Q: What is the starting design, and how does it sit on its target?

The target, a small CPxCG-related zinc finger protein from Bacillota, possibly just one domain of it: MSGCGSCSACGSGDKSQEYRNESGHSAVKCPLCDVEITFEKMPANRRIQCPECGTVIEIIPLLLN

The starting binder, a nanobody: QVQLQESGGGLVQAGGSLRLSCAAAGRTDDIDGDGWFRQAPGKEREFVGTMDISTGLLYYADSVKGRFIISRDNAKNTVYLQMNSLKPEDTAVYYCAAGSDGSAKDSAYAYWGQGTQVTVSS

Backbone model:
């Protein structure tokens, strides 16, 4: 099963996991150009534009419990 | 109309530090991206770093990462580039730019300063 029309894989293309970098800032890696993008606050829609290639990245937030 | 003016350039010895300022006039709330670029004689303009104030995004070229720091004073509408551990290779005219989002692409910026010369002697 590999098609988009019958599974949960649809919409998963440009996702990237949030992590904390060495400076303590939230960061993601761009899935297309693999650059590290840091940010201070989670965007309201959990999407950020890669400054290098312009692709929109859906941020998977880091769960801190 | 947004008008940008760089200042703080000059001559500095290798290993030294310099802080550039980019003052913005007429900046509206929909302009969230600030970028720094530089151009050495005989070379193409290259990206140095960017900041996006809506997310706090920071992104630097590999050649300056760890040495240059972008910051912003929102009350003064001024963006700074703190340049540390300067090398002769950093010699260039430095430009600030403003646009709707922070980007490494010069095409993303609608507004540009006139440039300030930074010269690093060995």
């Amino acid at each position: 099963m590999s098609g988009c029309g019958s599974c949960s894989a649809c919409g998963s293309g440009d996702k990237s996991q949030e992590y904390r970098n060495e400076s303590g800032h939230s960061a993601v890696k761009c899935p297309l150009c693999d650059v590290e993008i840091t940010f201070e606050k989670m965007p309201a829609n959990r999407r950020i534009q890669c400054p290098e290639c312009g692709t929109v990245i859906e941020i998977i937030p880091l769960l801190l419990n | 109309q947004v008008q940008l003016q760089e200042s703080g350039g000059g001559l500095v010895q290798a290993g030294g530090s310099l802080r550039l300022s980019c003052a913005a006039a007429g900046r509206t709330d929909d302009i969230d991206g600030d970028g720094w670029f530089r151009q050495a004689p005989g070379k193409e303009r290259e990206f140095v770093g960017t900041m996006d104030i809506s997310t706090g995004l920071l992104y630097y070229a590999d050649s300056v990462k760890g040495r240059f720091i972008i910051s912003r004073d929102n009350a003064k509408n001024t963006v700074y580039l703190q340049m540390n551990s300067l090398k002769p290779e950093d010699t260039a005219v430095y430009y600030c730019a403003a646009g709707s989002d922070g980007s490494a692409k010069d095409s993303a910026y609608a507004y540009w300063g006139q440039g300030t010369q930074v010269t690093v002697s060995s």

A: The binder's CDR2 runs alongside a target strand, with L58 and T55 pairing backbone to backbone with target T38, E40 and K41. Binder L57 rests against target I37, I48 and P51, while Y59 lies across target V35, P51 and E52. From CDR3, S103 and A104 hydrogen-bond to the backbone of target P51. Numbering is sequential along each chain rather than by an antibody scheme. All structures, and all verdicts on whether an edit helps binding, are computed rather than measured.

Q: What does L58M do to the binder?

A: It is predicted to be neutral. Methionine keeps leucine's hydrogen bonds to target T38. These come from the binder's backbone, which probably explains why a similar side chain serves equally well. The starting design remains the parent sequence, the best so far and the base for each candidate.

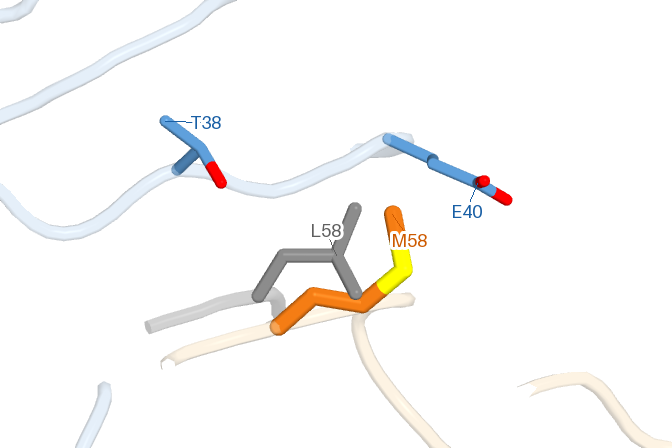
L58M beside target T38 and E40, with the old side chain gray, the new one orange and target residues blue. Each close-up shows one of several predicted models, with close polar atoms joined by dashes; the text goes by what most predictions agree on, which may be fewer bonds.

Q: How about T50K+Y59F+A104Y?

A: This candidate is predicted to be strongly deleterious, and has no reliable docked structure. Phenylalanine lacks the hydroxyl with which Y59 can bond to target E52, while the other edits put large side chains where small ones sit near target P51. Either a lost bond or crowding could be responsible.

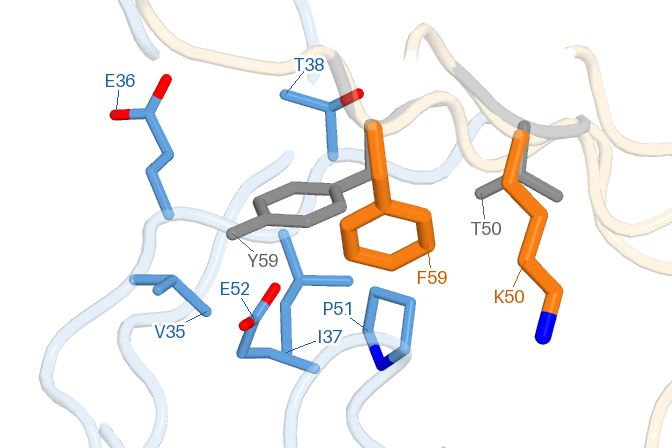
Y59F and T50K laid onto the parent's pose, near target V35, I37, P51 and E52.

Q: And T55Y+L57I+G102L?

A: Together they are predicted to be strongly beneficial. Y55 keeps threonine's backbone pairing, trades contact with target I48 for a broader spread over K41, M42 and P43, and hydrogen-bonds to the backbone of target A44. I57 retains only target I48, but L102 presses on target P51, which glycine merely grazes. Binder T50 also settles against that proline and framework K65 forms a salt bridge with target E36, though S103 and L58 each give up a hydrogen bond. Better coverage of the target's loops plausibly explains the gain, but no edit can be credited alone. This becomes the parent sequence.

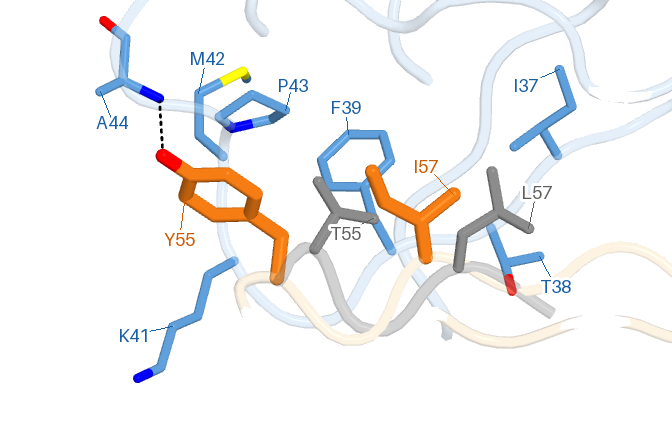
T55Y and L57I among target I37, F39, K41, M42, P43 and A44.

Q: What happens with D34E+S54G+L102A?

A: The combination is predicted to be highly deleterious, leaving the binder's placement uncertain. In the parent sequence, D34 has no steady partner and S54 only brushes target K41. Shortening L102 may uncover target P51, although the other edits could matter too.

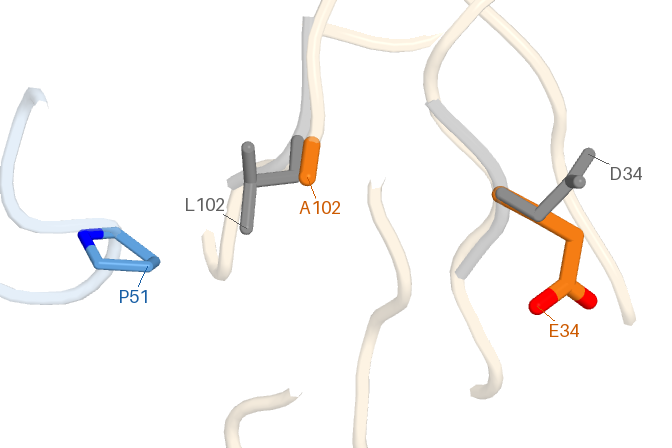
L102A and D34E laid onto the parent's pose, with target P51.

Q: What about K105H?

A: That edit is predicted to be beneficial. Lysine hardly reaches target E52, whereas histidine hydrogen-bonds to its backbone. The shorter, more rigid side chain may present its polar group better, outweighing the loss of binder T50's contact with target P51. K105H joins the parent sequence.

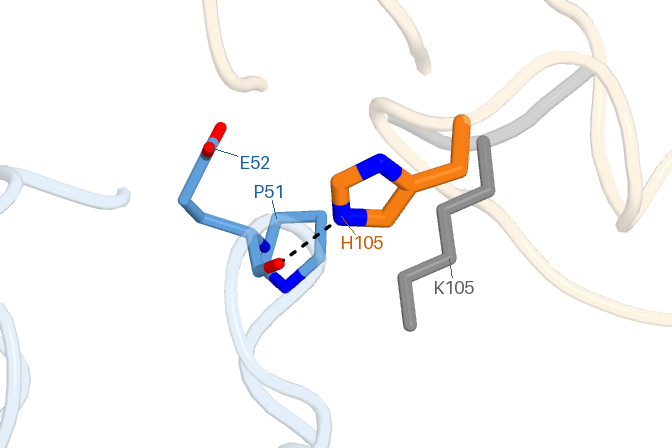
K105H next to target P51 and E52.

Q: How does Y59V fare?

A: It is predicted to be severely deleterious, with no dependable binding arrangement. Tyrosine spans target V35, P51 and E52 and hydrogen-bonds to the glutamate. Valine is hydrophobic too, but presumably too short to cover this surface, and it has no hydroxyl.

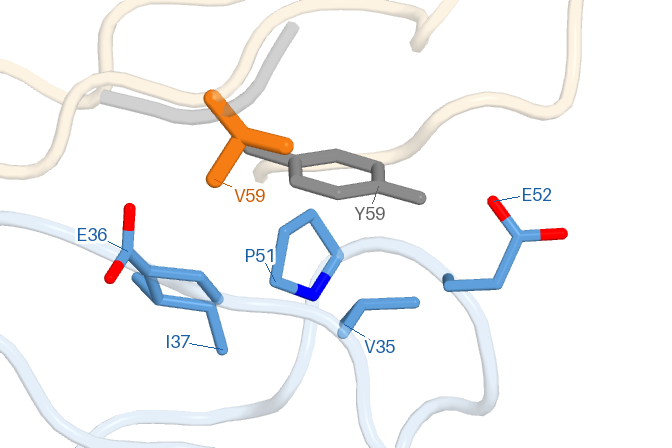
Y59V laid onto the parent's pose, facing target V35, P51 and E52.

Q: Next, I57F+S103V+A104T?

A: These edits are predicted to be strongly deleterious, and the docking becomes uncertain. In the parent sequence, I57 leans on target I48, S103 skims target P51, and A104 bonds to that proline's backbone while touching target E52. A large ring and added branching may crowd these sites, but their effects cannot be separated.

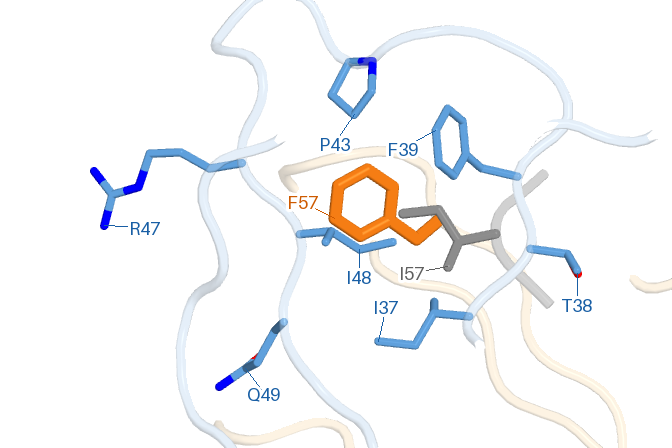
I57F surrounded by target I37, F39, P43 and I48.

Q: What comes of G56S+L58I+L102M?

A: The result is predicted to be deleterious. The backbone bonds to target E40 and T38 survive, methionine takes over leucine's contact with target P51, and serine even adds contact with E40. The contacts therefore do not explain the decline.

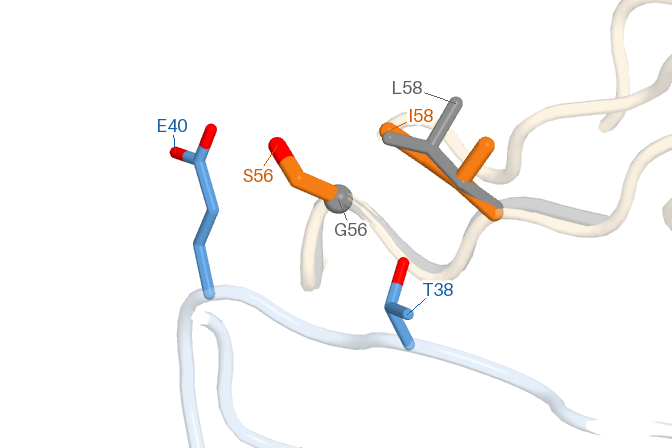
G56S and L58I alongside target T38 and E40.

Q: And I57A+D101S+L102F?

A: This set is predicted to be deleterious. Alanine only grazes target I48, where isoleucine sits firmly, and serine loses aspartate's faint contact with target Q49. F102 reaches beyond target P51 to I37 and I48, but binder G56 loses its bond to target E40 and Y55 slips off the side of target K41. The larger CDR3 residue seems not to make up for a looser CDR2.

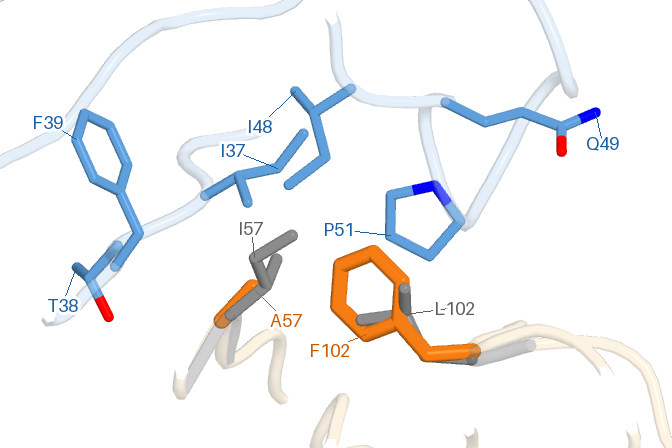
I57A and L102F around target I37, F39, I48 and P51.

Q: What does G56N do by itself?

A: It is predicted to be deleterious. Asparagine keeps the backbone bond to target E40 and adds both packing and further hydrogen bonding there, so the contacts alone would suggest a gain. One possibility is that this CDR2 turn needs a backbone shape that glycine adopts most easily.

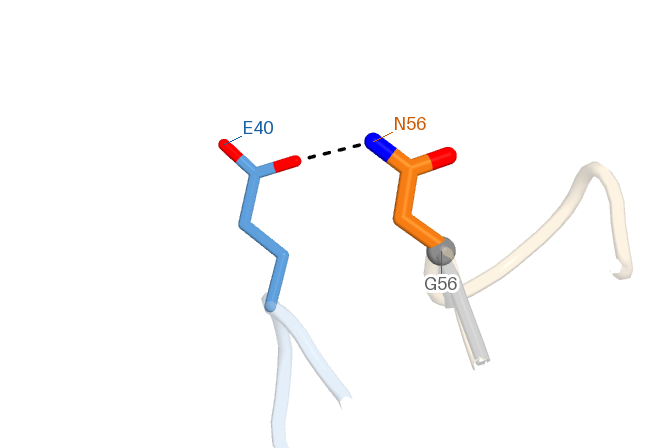
G56N beside target E40.

Q: How does Y55G+L58G+H105Y compare with the parent sequence?

A: It is predicted to be much more weakly bound, a strongly deleterious change with no trustworthy pose. The edits remove the ring covering target K41 and P43 and replace the histidine bonded to target E52. The new glycines may also make the stretch that pairs with the target strand too flexible.

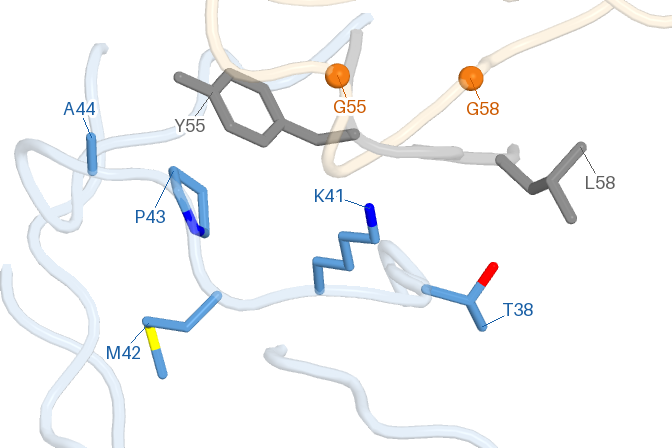
Y55G and L58G near target T38, K41, P43 and A44.

Q: What about Y59Q?

A: This edit is predicted to be highly deleterious, and the binder finds no convincing position. Glutamine could in principle hydrogen-bond to target E52, but it offers no flat ring to lay over target V35 and P51. Taken with valine, it suggests that neither polarity nor hydrophobicity alone is enough here.

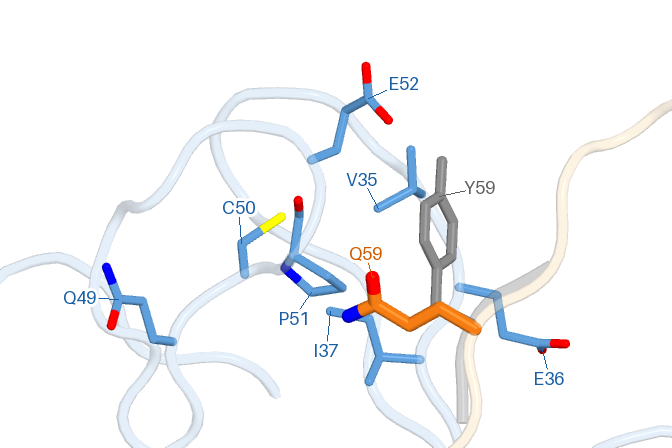
Y59Q laid onto the parent's pose, near target V35, P51 and E52.

Q: And Y55G+G56Y+I57L?

A: The candidate is predicted to be severely deleterious, with its placement in doubt. In effect the tyrosine moves along by one position, leaving the site by target P43 and A44 and displacing the glycine paired with target E40. Both changes are plausible causes, while the leucine near target I48 is a more conservative swap.

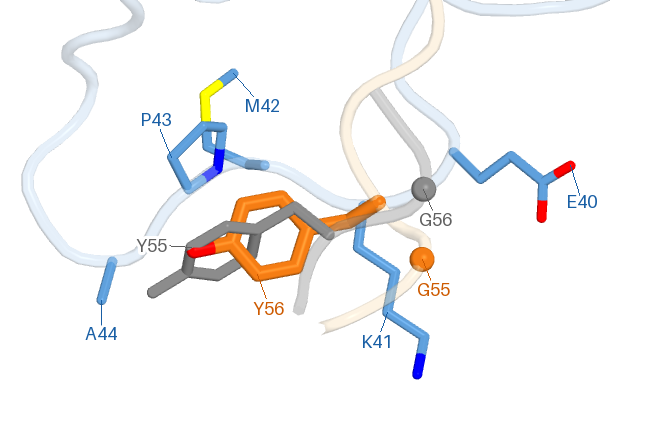
Y55G and G56Y along target E40, K41, P43 and A44.

Q: What is the effect of Y55M+D101H+A104L?

A: It is predicted to be strongly deleterious, and no dependable complex emerges. Methionine cannot reproduce tyrosine's side-chain bond to the backbone of target A44, and leucine adds bulk where A104 lies close to target P51 and E52. D101 has only slight contact with target Q49, but its edit cannot be excluded.

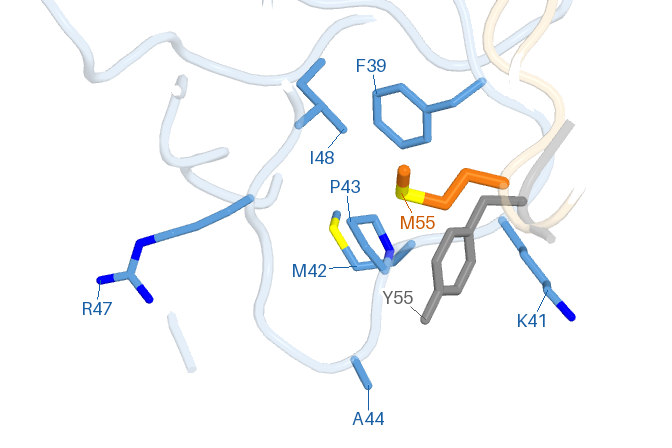
Y55M near target K41, M42, P43 and A44.

Q: How about D30S+S54G+L102F?

A: Together these are predicted to be highly deleterious. Yet binder position 30 still has no steady partner, position 54 still brushes target K41, and phenylalanine meets target P51 as leucine does. Nothing in the contacts accounts for so large a drop.

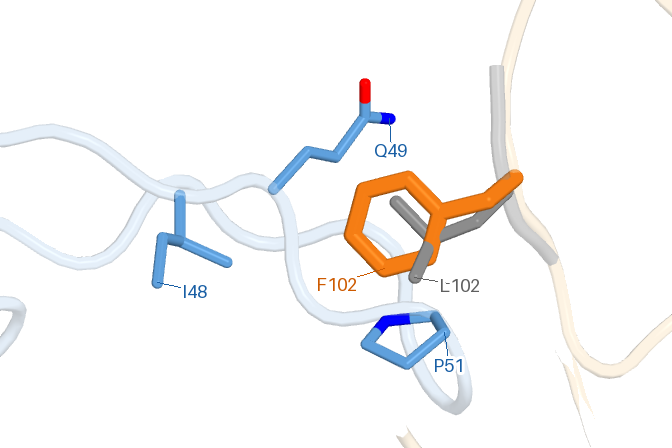
L102F beside target I48, Q49 and P51.

Q: What does A104Q do?

A: On its own it is predicted to be strongly deleterious, leaving no reliable pose. Alanine tucks against target E52 while its backbone bonds to target P51. A longer side chain probably cannot fit without pushing those backbones apart, which agrees with the combinations carrying tyrosine, threonine or leucine here.

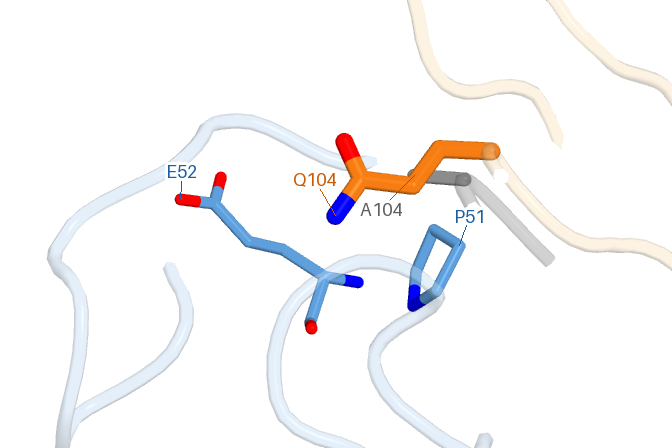
A104Q against target P51 and E52.

Q: And I57L alone?

A: Restoring the original leucine is predicted to be neutral. It touches target I37 and F39 as well as I48, but binder G56 loses its backbone bond to target E40, and the effects may cancel. This suggests the earlier gain owes more to T55Y, G102L or both than to L57I. The parent sequence keeps isoleucine.

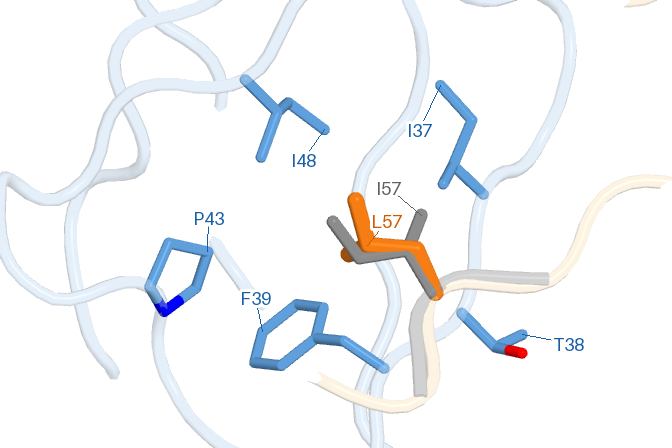
I57L among target I37, F39 and I48.

Q: What happens with G56V+D101S+L102F?

A: These edits are predicted to be severely deleterious, and the binder shifts to another site. V56 pairs with the backbone of target I60 instead of E40 and touches target L62. S101 bonds to target K29, and F102 leaves target P51 for K29 and P31. The new contacts apparently make a poor substitute for the original strand pairing.

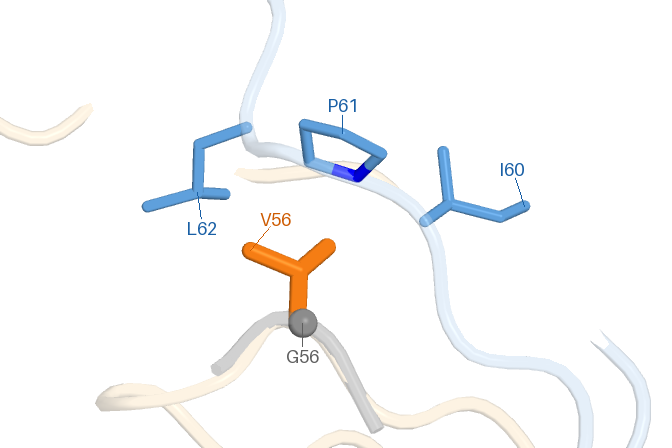
G56V near target I60, P61 and L62, with the old binder laid onto the new pose.

Q: And Y55R+L58Q+Y59M?

A: This candidate is predicted to be strongly deleterious, with no credible docking. Flexible chains replace both the tyrosine over target P43 and the one over target V35 and P51, and arginine brings positive charge near target K41. Losing the rings is a likelier cause than the edit at 58, whose contact with target T38 is through the backbone, though none is isolated here.

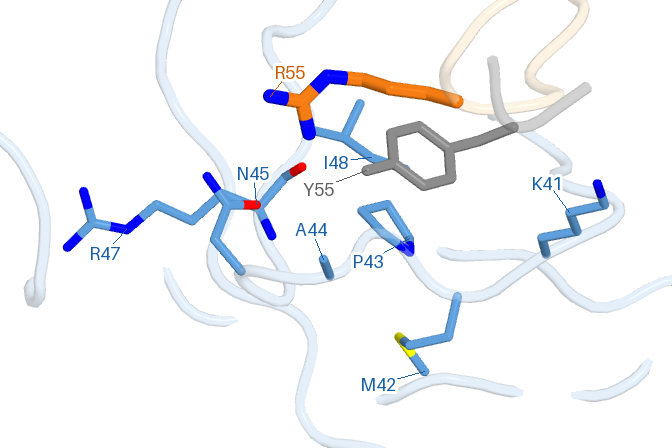
Y55R laid onto the parent's pose, near target K41, M42, P43 and A44.

Q: Which design is best overall?

A: The parent sequence carrying T55Y+L57I+G102L+K105H. It is predicted to bind far better than the starting design, and its interface is modelled with confidence.

Its sequence: QVQLQESGGGLVQAGGSLRLSCAAAGRTDDIDGDGWFRQAPGKEREFVGTMDISYGILYYADSVKGRFIISRDNAKNTVYLQMNSLKPEDTAVYYCAAGSDLSAHDSAYAYWGQGTQVTVSS

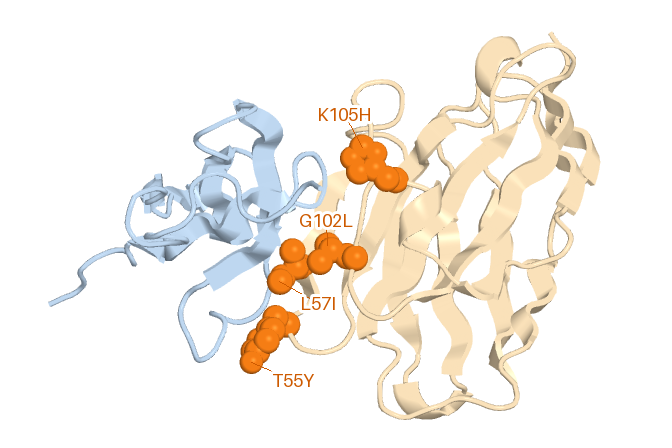
The final complex, with the target pale blue, the binder pale orange and side chains that differ from the start as orange spheres.

Q: What does this target want from a binder?

A: The predictions favor a CDR2 that pairs its backbone with target T38, E40 and K41, with a tyrosine at each end. Binder Y55 covers target P43 and bonds to A44, although its evidence comes only from combined edits. Binder Y59 covers target V35 and P51 and bonds to E52, and neither valine nor glutamine can replace it. Between them, the predictions favor glycine at 56, isoleucine or leucine at 57 against target I48, and leucine or methionine at 58. Framework K65 supplies a positive charge opposite target E36.

In CDR3, they favor leucine at 102 on target P51, again judged only in combinations, a small alanine at 104, and histidine at 105 bonding to the backbone of target E52. They disfavor removing either tyrosine, adding a side chain at 56 or enlarging 104. Extra contacts are no guarantee of better predicted binding, and this target appears to reward side chains that cover its loop prolines while leaving the backbone pairing undisturbed.